# Antibody variants against a bacterial sugar phosphate isomerase/epimerase

Target, from a bacterial sugar phosphate isomerase/epimerase: MPKRKQMLHILKTPTDDLQRTFMYALSLGYSCLQIPLFEMEGEAPDYDELIDLIFDFDEVICWW

Starting antibody Fv: VH: QVQLQQSGPRLVRPSQTLSLTCAISGDSSTIGYFPWSWIRQSPSRGLEWLGRTGAYFPWDNDYAVSVKSRITVNPDTSRNQFTLQLNSVTPEDTALYYCARPGFPIVDLGIWGQGTLVTVSS VL: QSALTQPASVSGSPGQSITISCTGTSSDFGGRELVSWYQQHPDKAPKVLLYERRPRPSGVSSRFSGSKSGNTASLTISGLQAEDQADYHCSSVDDDFLVVFGGGTKLTVL

Predicted starting complex, target first:
Amino acid sequence: MPKRKQMLHILKTPTDDLQRTFMYALSLGYSCLQIPLFEMEGEAPDYDELIDLIFDFDEVICWW
Amino acid sequence: QVQLQQSGPRLVRPSQTLSLTCAISGDSSTIGYFPWSWIRQSPSRGLEWLGRTGAYFPWDNDYAVSVKSRITVNPDTSRNQFTLQLNSVTPEDTALYYCARPGFPIVDLGIWGQGTLVTVSS
Amino acid sequence: QSALTQPASVSGSPGQSITISCTGTSSDFGGRELVSWYQQHPDKAPKVLLYERRPRPSGVSSRFSGSKSGNTASLTISGLQAEDQADYHCSSVDDDFLVVFGGGTKLTVL
């Protein structure tokens, strides 16, 4: 059974209704993970871990 | 600080549907930005991850193979909560059920609810 | 059905170091090798102790450290204290982002 392709959404700011509608359309047929950078508390993200994660997905979209 | 508060019945009869709710409260967290998981724990099987969902991507739910045919996780963004539905339960589904959210930036389980013990028996 | 393999129990004396193993298959760990460790005291929810490839979570003692070699991840607790007596669980995330837990290890502090 073929696996769905994987899409990563990186959110630098909260999304509005238009962005969420576009995200919905782009995500059809994908298994998706969201990373809401704006909701992360404490110190800055571990960018090495984030880069490693980015290269493990089939598609990556950043939203700002 | 984000907190997870669980509610639901503690006794379910075999063949019925187990339904649990996880309410999210605290600083500005919203259901639509994180994947939310359900996990259960029993003496015989230990911790078992059951599945997760995101508020904006209902087709994007991932479920453990062992329960995939019987499980549904539903977000309710208007009330900032999730539900778990597990159909056709048997006594093997008796467990302590938890909801959880990942930590940054990973899919692991950094924030947990208090747990709800559900007994399945006649 | 698949679960990571942990010893059922381990024990140690205060001040000593102990190691808890967590073994799976290559498919259990996937290419990302995202291993986490949780501590669980009686009647409490699990608490995350360590993430693979991440700084230790706030409030977790530096006495807890993790490593992985091949298909075995290890949690090491140094300077063992009475408060460390608890159940310890490992988990991994496979390539489909499905989560697998270990069977759990009861740590007894003698």

Heavy- and light-chain residues carry the prefixes H: and L:, and target residues carry none. Numbering is sequential along each chain. All structures and binding effects were computed, not measured.

The site combined hydrophobic side chains on strands and loops (L11, L33, P36, F38, M40), a helical stretch from R20 to S27, and many acidic residues, including E39, E49 and D52. In the starting model, heavy-chain aromatics covered much of the hydrophobic surface, while light-chain arginines paired with acids. Each mutant was made from, and compared with, the best design so far, called the reference.

## 1. H:Y33S

In CDR-H1, H:Y33 lay against L11, P36 and F38 and hydrogen-bonded to the T15 backbone. With serine there, predicted affinity was lower. The mutant could not be placed reliably on the target, so its contacts were unknown, but serine was probably too small to replace the ring.

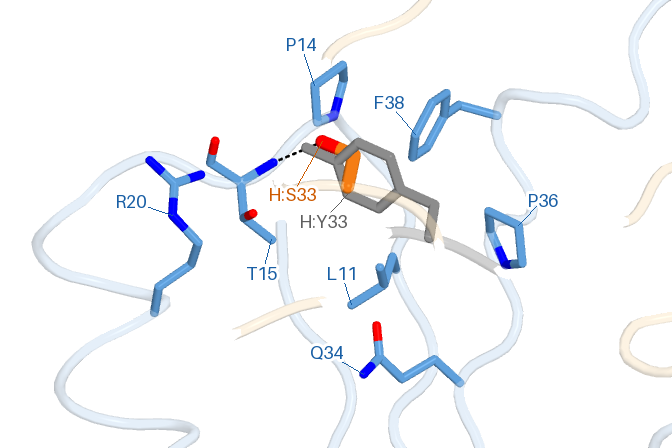
H:Y33S near L11, T15, P36 and F38, with the old side chain gray, the new one orange and target residues blue. In every panel, a dashed line is a polar contact in that particular model; a bond that most other predictions lack is treated as absent in the text.

## 2. H:S29R

H:S29, also in CDR-H1, only grazed E39. Arginine left predicted affinity about the same, and the reference stood. Despite its opposite charge, it too merely brushed E39, forming no salt bridge. Elsewhere, H:P105 gained contact with L53 and H:D27 came close to the like-charged E39, effects that may have offset each other.

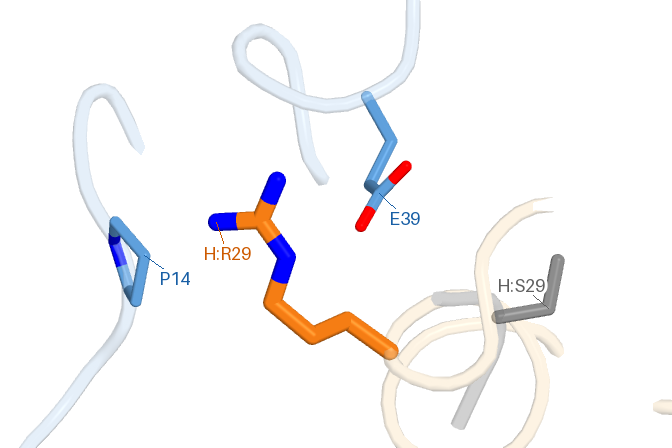
H:S29R beside P14 and E39.

## 3. H:D60Y

H:D60 in CDR-H2 touched S31 and hydrogen-bonded to it and to the C32 backbone. The tyrosine mutant had higher predicted affinity and became the reference.

Its ring rested on C32 and Q34, with hydrogen bonds to H9 and S27. The binding pose shifted: H:Y33 gained packing against P14 and T15 and H:F57 reached L11, while H:F104 left L37 and H:P105 left E49. The benefit may have come from this reseating as well as from the ring itself.

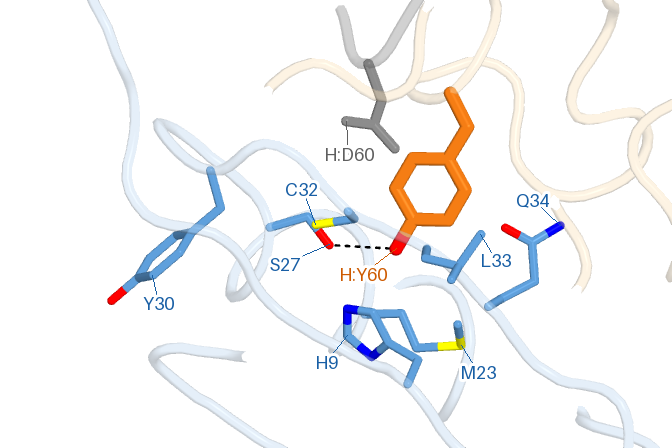
H:D60Y among H9, S27, C32 and Q34.

## 4. H:T30S/L:E33L

H:T30 in CDR-H1 made only glancing contact with E39, and L:E33 in CDR-L1 had no consistent target partner. Predicted affinity was higher, and both mutations were carried forward.

Neither new residue engaged the target more than before, although H:R101 gained a salt bridge to E43 and L:R32 lost contact with F57. Removing a negative charge may have helped against an acidic target, but neither mutation was tested alone.

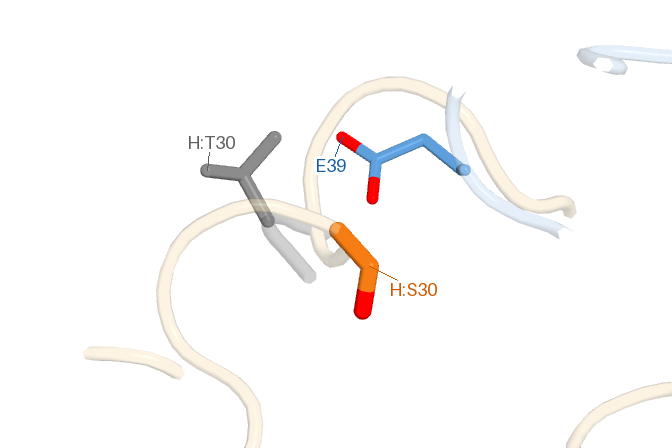
H:T30S beside E39.

## 5. H:F104W

In the reference, H:F104 of CDR-H3 sat against M40 and P45. Tryptophan made essentially no difference to predicted affinity and was not kept. It preserved those contacts and also reached L53, suggesting room for a larger aromatic ring but no net reward for it.

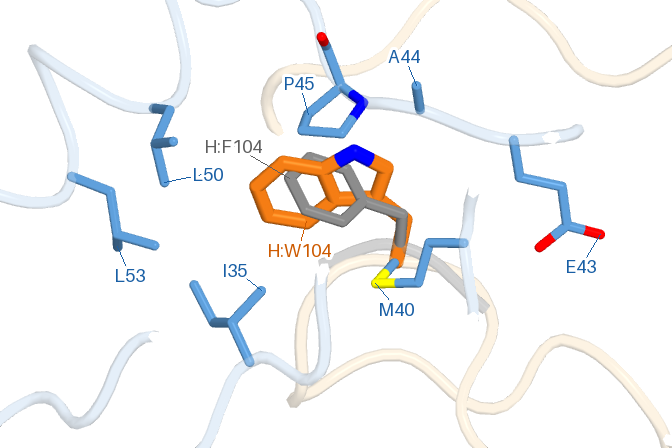
H:F104W with M40, P45 and L53.

## 6. H:Y33F

This mutation removed the hydroxyl of H:Y33, which now contacted L11, P14, T15, P36 and F38 and hydrogen-bonded to the T15 backbone. Predicted affinity came out lower, so tyrosine stayed.

Phenylalanine still touched P14, T15 and F38 and made a backbone hydrogen bond to Q34, but it lost L11, P36 and the bond to T15. The H:R101 salt bridge to E43 also disappeared. The hydroxyl probably helped hold the ring in place.

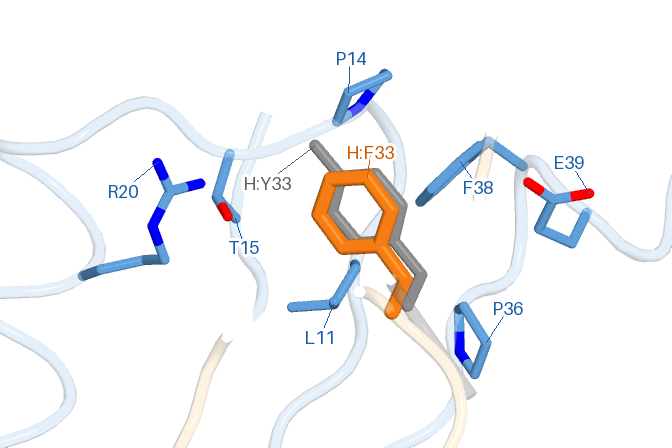
H:Y33F among L11, P14, T15, P36 and F38.

## 7. H:Y33S

Serine was tried again, now in a reference where the tyrosine's packing extended to P14 and T15. This time predicted affinity was far lower, and the mutant was dropped. Again no dependable bound arrangement emerged. The larger penalty may have reflected a greater reliance on this ring in the shifted pose.

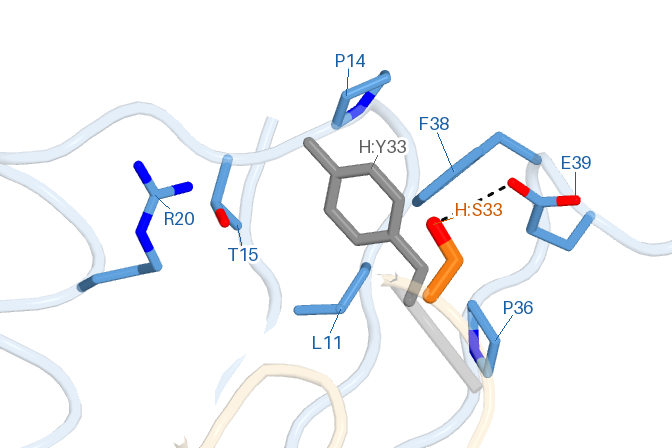
H:Y33S with L11, P14, T15, P36 and F38.

## 8. H:Y33R

Arginine replaced the same tyrosine on the patch formed by L11, P14, T15, P36 and F38. The result was a far lower predicted affinity, leaving the reference unchanged.

The arginine abandoned the patch for a salt bridge with E39, and H:Y56 took up contacts with L11, P36 and F38. H:F34, H:F57 and H:Y60 each lost some packing. A charge pair apparently could not compensate for disturbing this aromatic cluster.

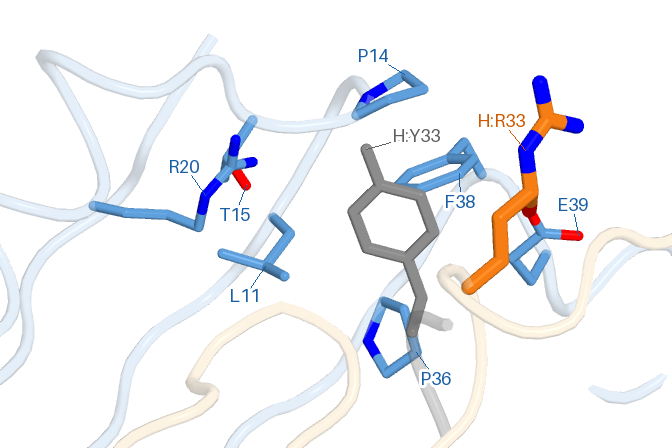
H:Y33R near L11, P36, F38 and E39.

## 9. H:S29D

H:S29, at the fringe of E39, was changed to aspartate. Predicted affinity was lower, and serine was retained. The new carboxylate lay close to that of E39, making repulsion the likely cause. Taken with H:S29R, this suggested that negative charge was penalized here without positive charge being rewarded.

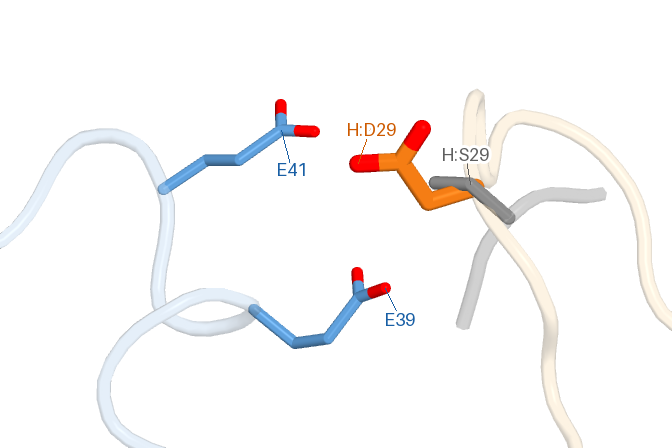
H:S29D near E39 and E41.

## 10. H:F57W/H:G103N

H:F57 in CDR-H2 contacted L11, R20, M23 and Q34, while H:G103 in CDR-H3 just skimmed M40. The double mutant had lower predicted affinity and was set aside.

Tryptophan kept the same partners, and asparagine only brushed E43. Nearby, H:F104 regained L37 and H:P105 regained E49, but H:Y33 lost its packing against T15 and L:R54 its backbone hydrogen bond to E49. Either the bulkier ring or the loss of glycine's flexibility could have been responsible.

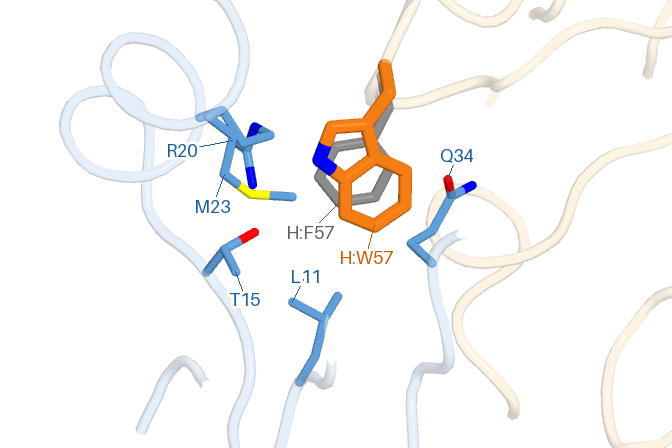
H:F57W among L11, R20, M23 and Q34.

## 11. H:V107I

H:V107 in CDR-H3 leaned on the target's L33. With isoleucine, predicted affinity was far higher, and this mutant became the reference.

The longer side chain kept L33 and reached L53. Around it, H:F104 gained L50, H:P105 gained L53 and L:Y51 met E49, although L:R54 lost its backbone hydrogen bond to E49. One extra carbon probably filled a hydrophobic gap and settled the loop against the target's helix.

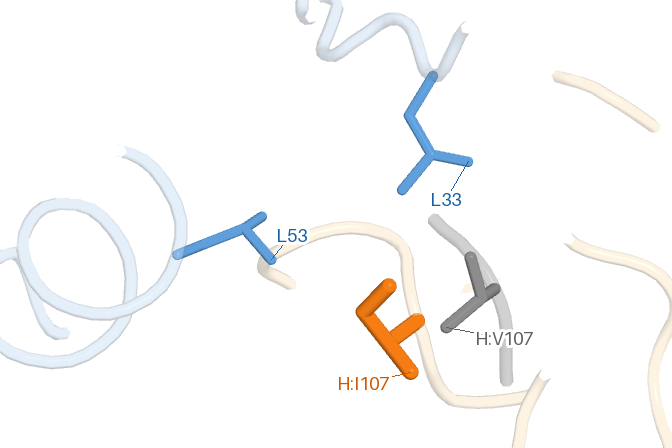
H:V107I with the target's L33 and L53.

## 12. H:Y56W

H:Y56 in CDR-H2 lay against R20. Tryptophan gave a much lower predicted affinity and was not adopted.

The new ring still touched R20. Elsewhere, H:W59 lost M23, L:Y51 lost E49 and L:R32 traded a hydrogen bond to Q6 for a salt bridge to D56, while H:Y33 and L:R53 gained contacts. The indole may have crowded its neighbors, but these mixed changes did not clearly explain so large a penalty.

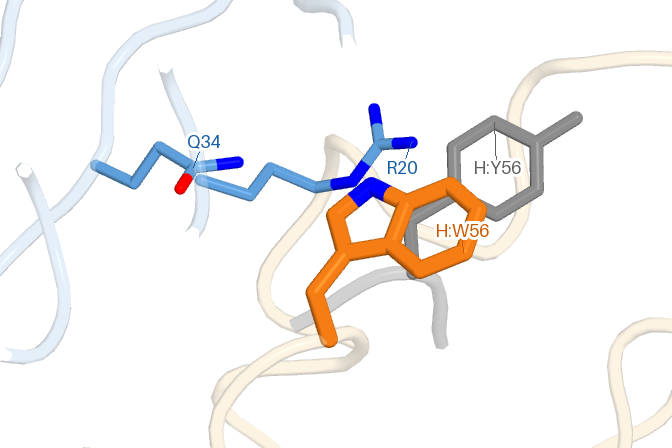
H:Y56W beside R20 and Q34.

## 13. L:V93L

L:V93 in CDR-L3 had no lasting contact with the target. Predicted affinity was higher with leucine, which joined the reference. The longer side chain just reached the target's L33. It may have helped enclose that hydrophobic residue, though so faint a contact was only a partial explanation.

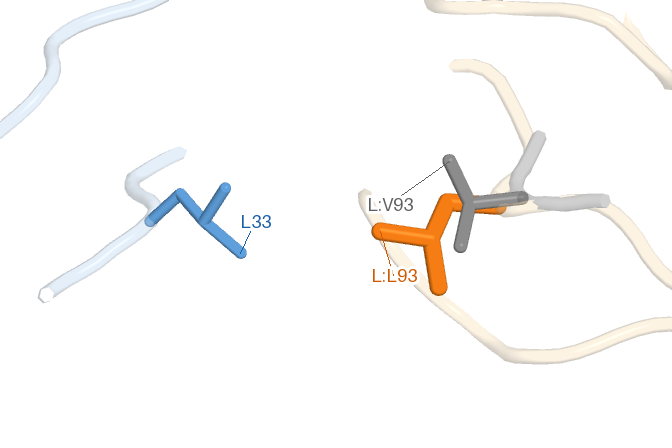
L:V93L near the target's L33.

## 14. H:P102Y/L:F97M

H:P102 in CDR-H3 scarcely met M40, whereas L:F97 in CDR-L3 nestled among Q6, S31, C32, L33 and F57. Together the mutations made predicted affinity far lower, and neither was kept.

Tyrosine found no stable target partner, and methionine kept all the old contacts except C32. H:I106 lost P36 and M40, and Q34 exchanged its hydrogen bond with H:Y60 for other heavy-chain contacts. Losing proline's rigidity, the aromatic ring, or both could have accounted for the drop.

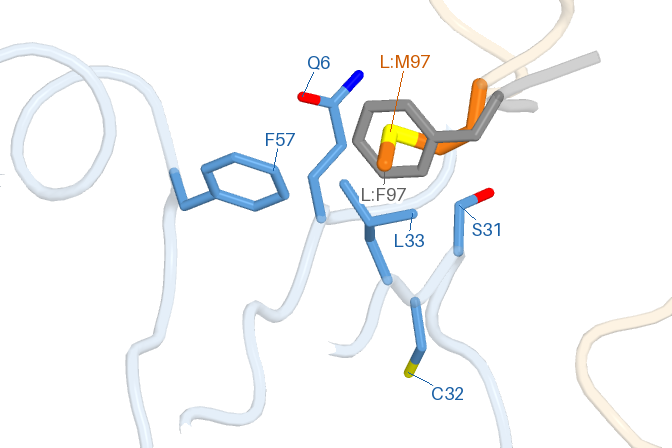
L:F97M among Q6, S31, C32, L33 and F57.

## 15. H:F104L

By now H:F104 spanned L37, M40, P45, D46 and L50. Predicted affinity was much lower for the leucine mutant, so phenylalanine remained.

Leucine touched only M40. The H:R101 salt bridge to E43 and the H:Y60 hydrogen bond to Q34 were among the other losses. Since tryptophan had been tolerated earlier, this surface seemed to need a broad ring, with hydrophobicity alone being insufficient.

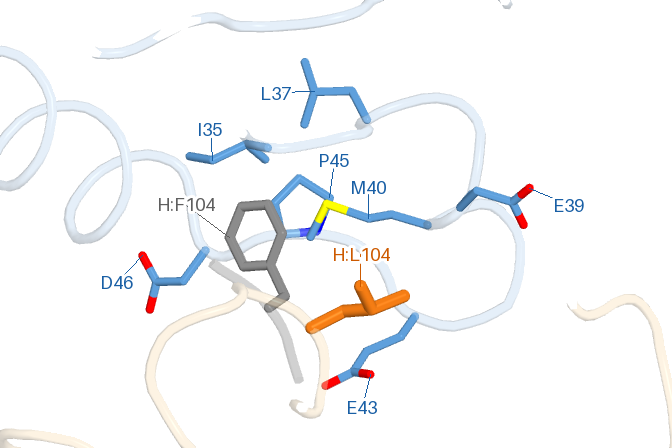
H:F104L with L37, M40, P45 and D46.

## 16. L:F97Y

This mutation added a hydroxyl to the ring lying among Q6, S31, C32, L33 and F57. The mutant's predicted affinity was far lower, and the reference held.

Tyrosine kept those contacts and added a hydrogen bond to Q6. However, H:W59 changed partners, H:Y60 lost its hydrogen bond to Q34, and L:D95 lost its backbone bond to S31. Accommodating a polar group in a snug, partly hydrophobic site may have cost more than the new bond returned.

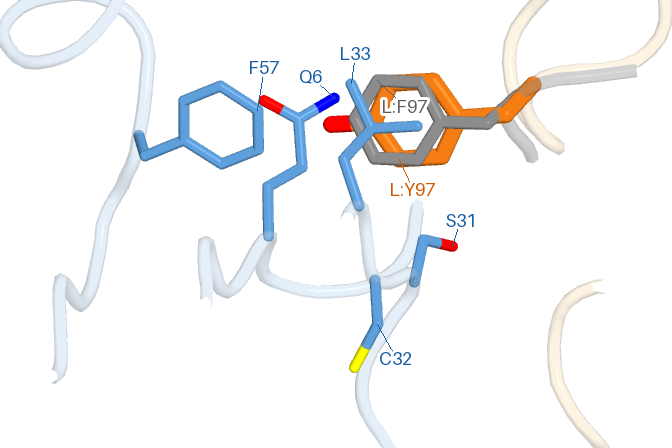
L:F97Y among Q6, S31, C32, L33 and F57.

## What the predictions favor

The best design was mutant 13, carrying H:T30S/H:D60Y/H:V107I/L:E33L/L:V93L. Its predicted affinity was far higher than that of the start, and its interface was modelled with confidence.

Final sequence: VH: QVQLQQSGPRLVRPSQTLSLTCAISGDSSSIGYFPWSWIRQSPSRGLEWLGRTGAYFPWYNDYAVSVKSRITVNPDTSRNQFTLQLNSVTPEDTALYYCARPGFPIIDLGIWGQGTLVTVSS VL: QSALTQPASVSGSPGQSITISCTGTSSDFGGRLLVSWYQQHPDKAPKVLLYERRPRPSGVSSRFSGSKSGNTASLTISGLQAEDQADYHCSSLDDDFLVVFGGGTKLTVL

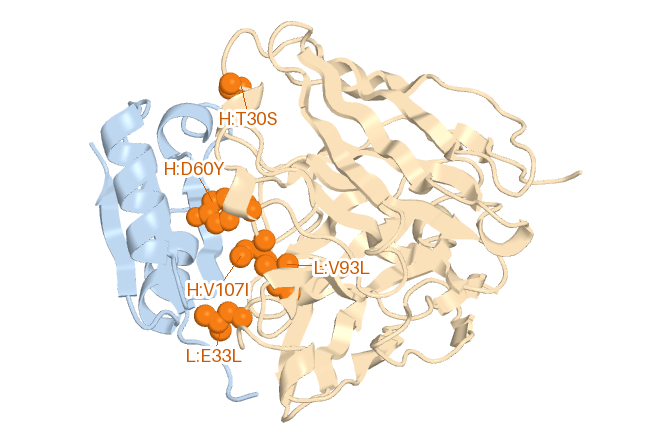
The final complex, with the target pale blue, the binder pale orange and side chains that differ from the start as orange spheres.

The predictions favored an interface carried by closely fitted aromatics. They preferred tyrosine at H:33, with its ring on the L11/P36/F38 patch and a hydrogen bond to the T15 backbone, and tyrosine at H:60, against C32 and Q34. They also called for a large aromatic at H:104, over M40 and P45, and for keeping H:Y56 and L:F97. Near the target's L33, slightly longer aliphatic side chains did better than valine: isoleucine at H:107, which also reached L53, and leucine at L:93.

Around this core, the best model paired H:R101 with E43, L:R56 with E49, and L:R53 and L:R54 with D52, while L:D95 and L:D96 met K3 and R4. The changes to avoid, by these predictions, were replacing H:Y33, shrinking H:F104 to leucine, enlarging H:Y56 to tryptophan, adding a hydroxyl to L:F97, and placing an acid at H:29 beside E39.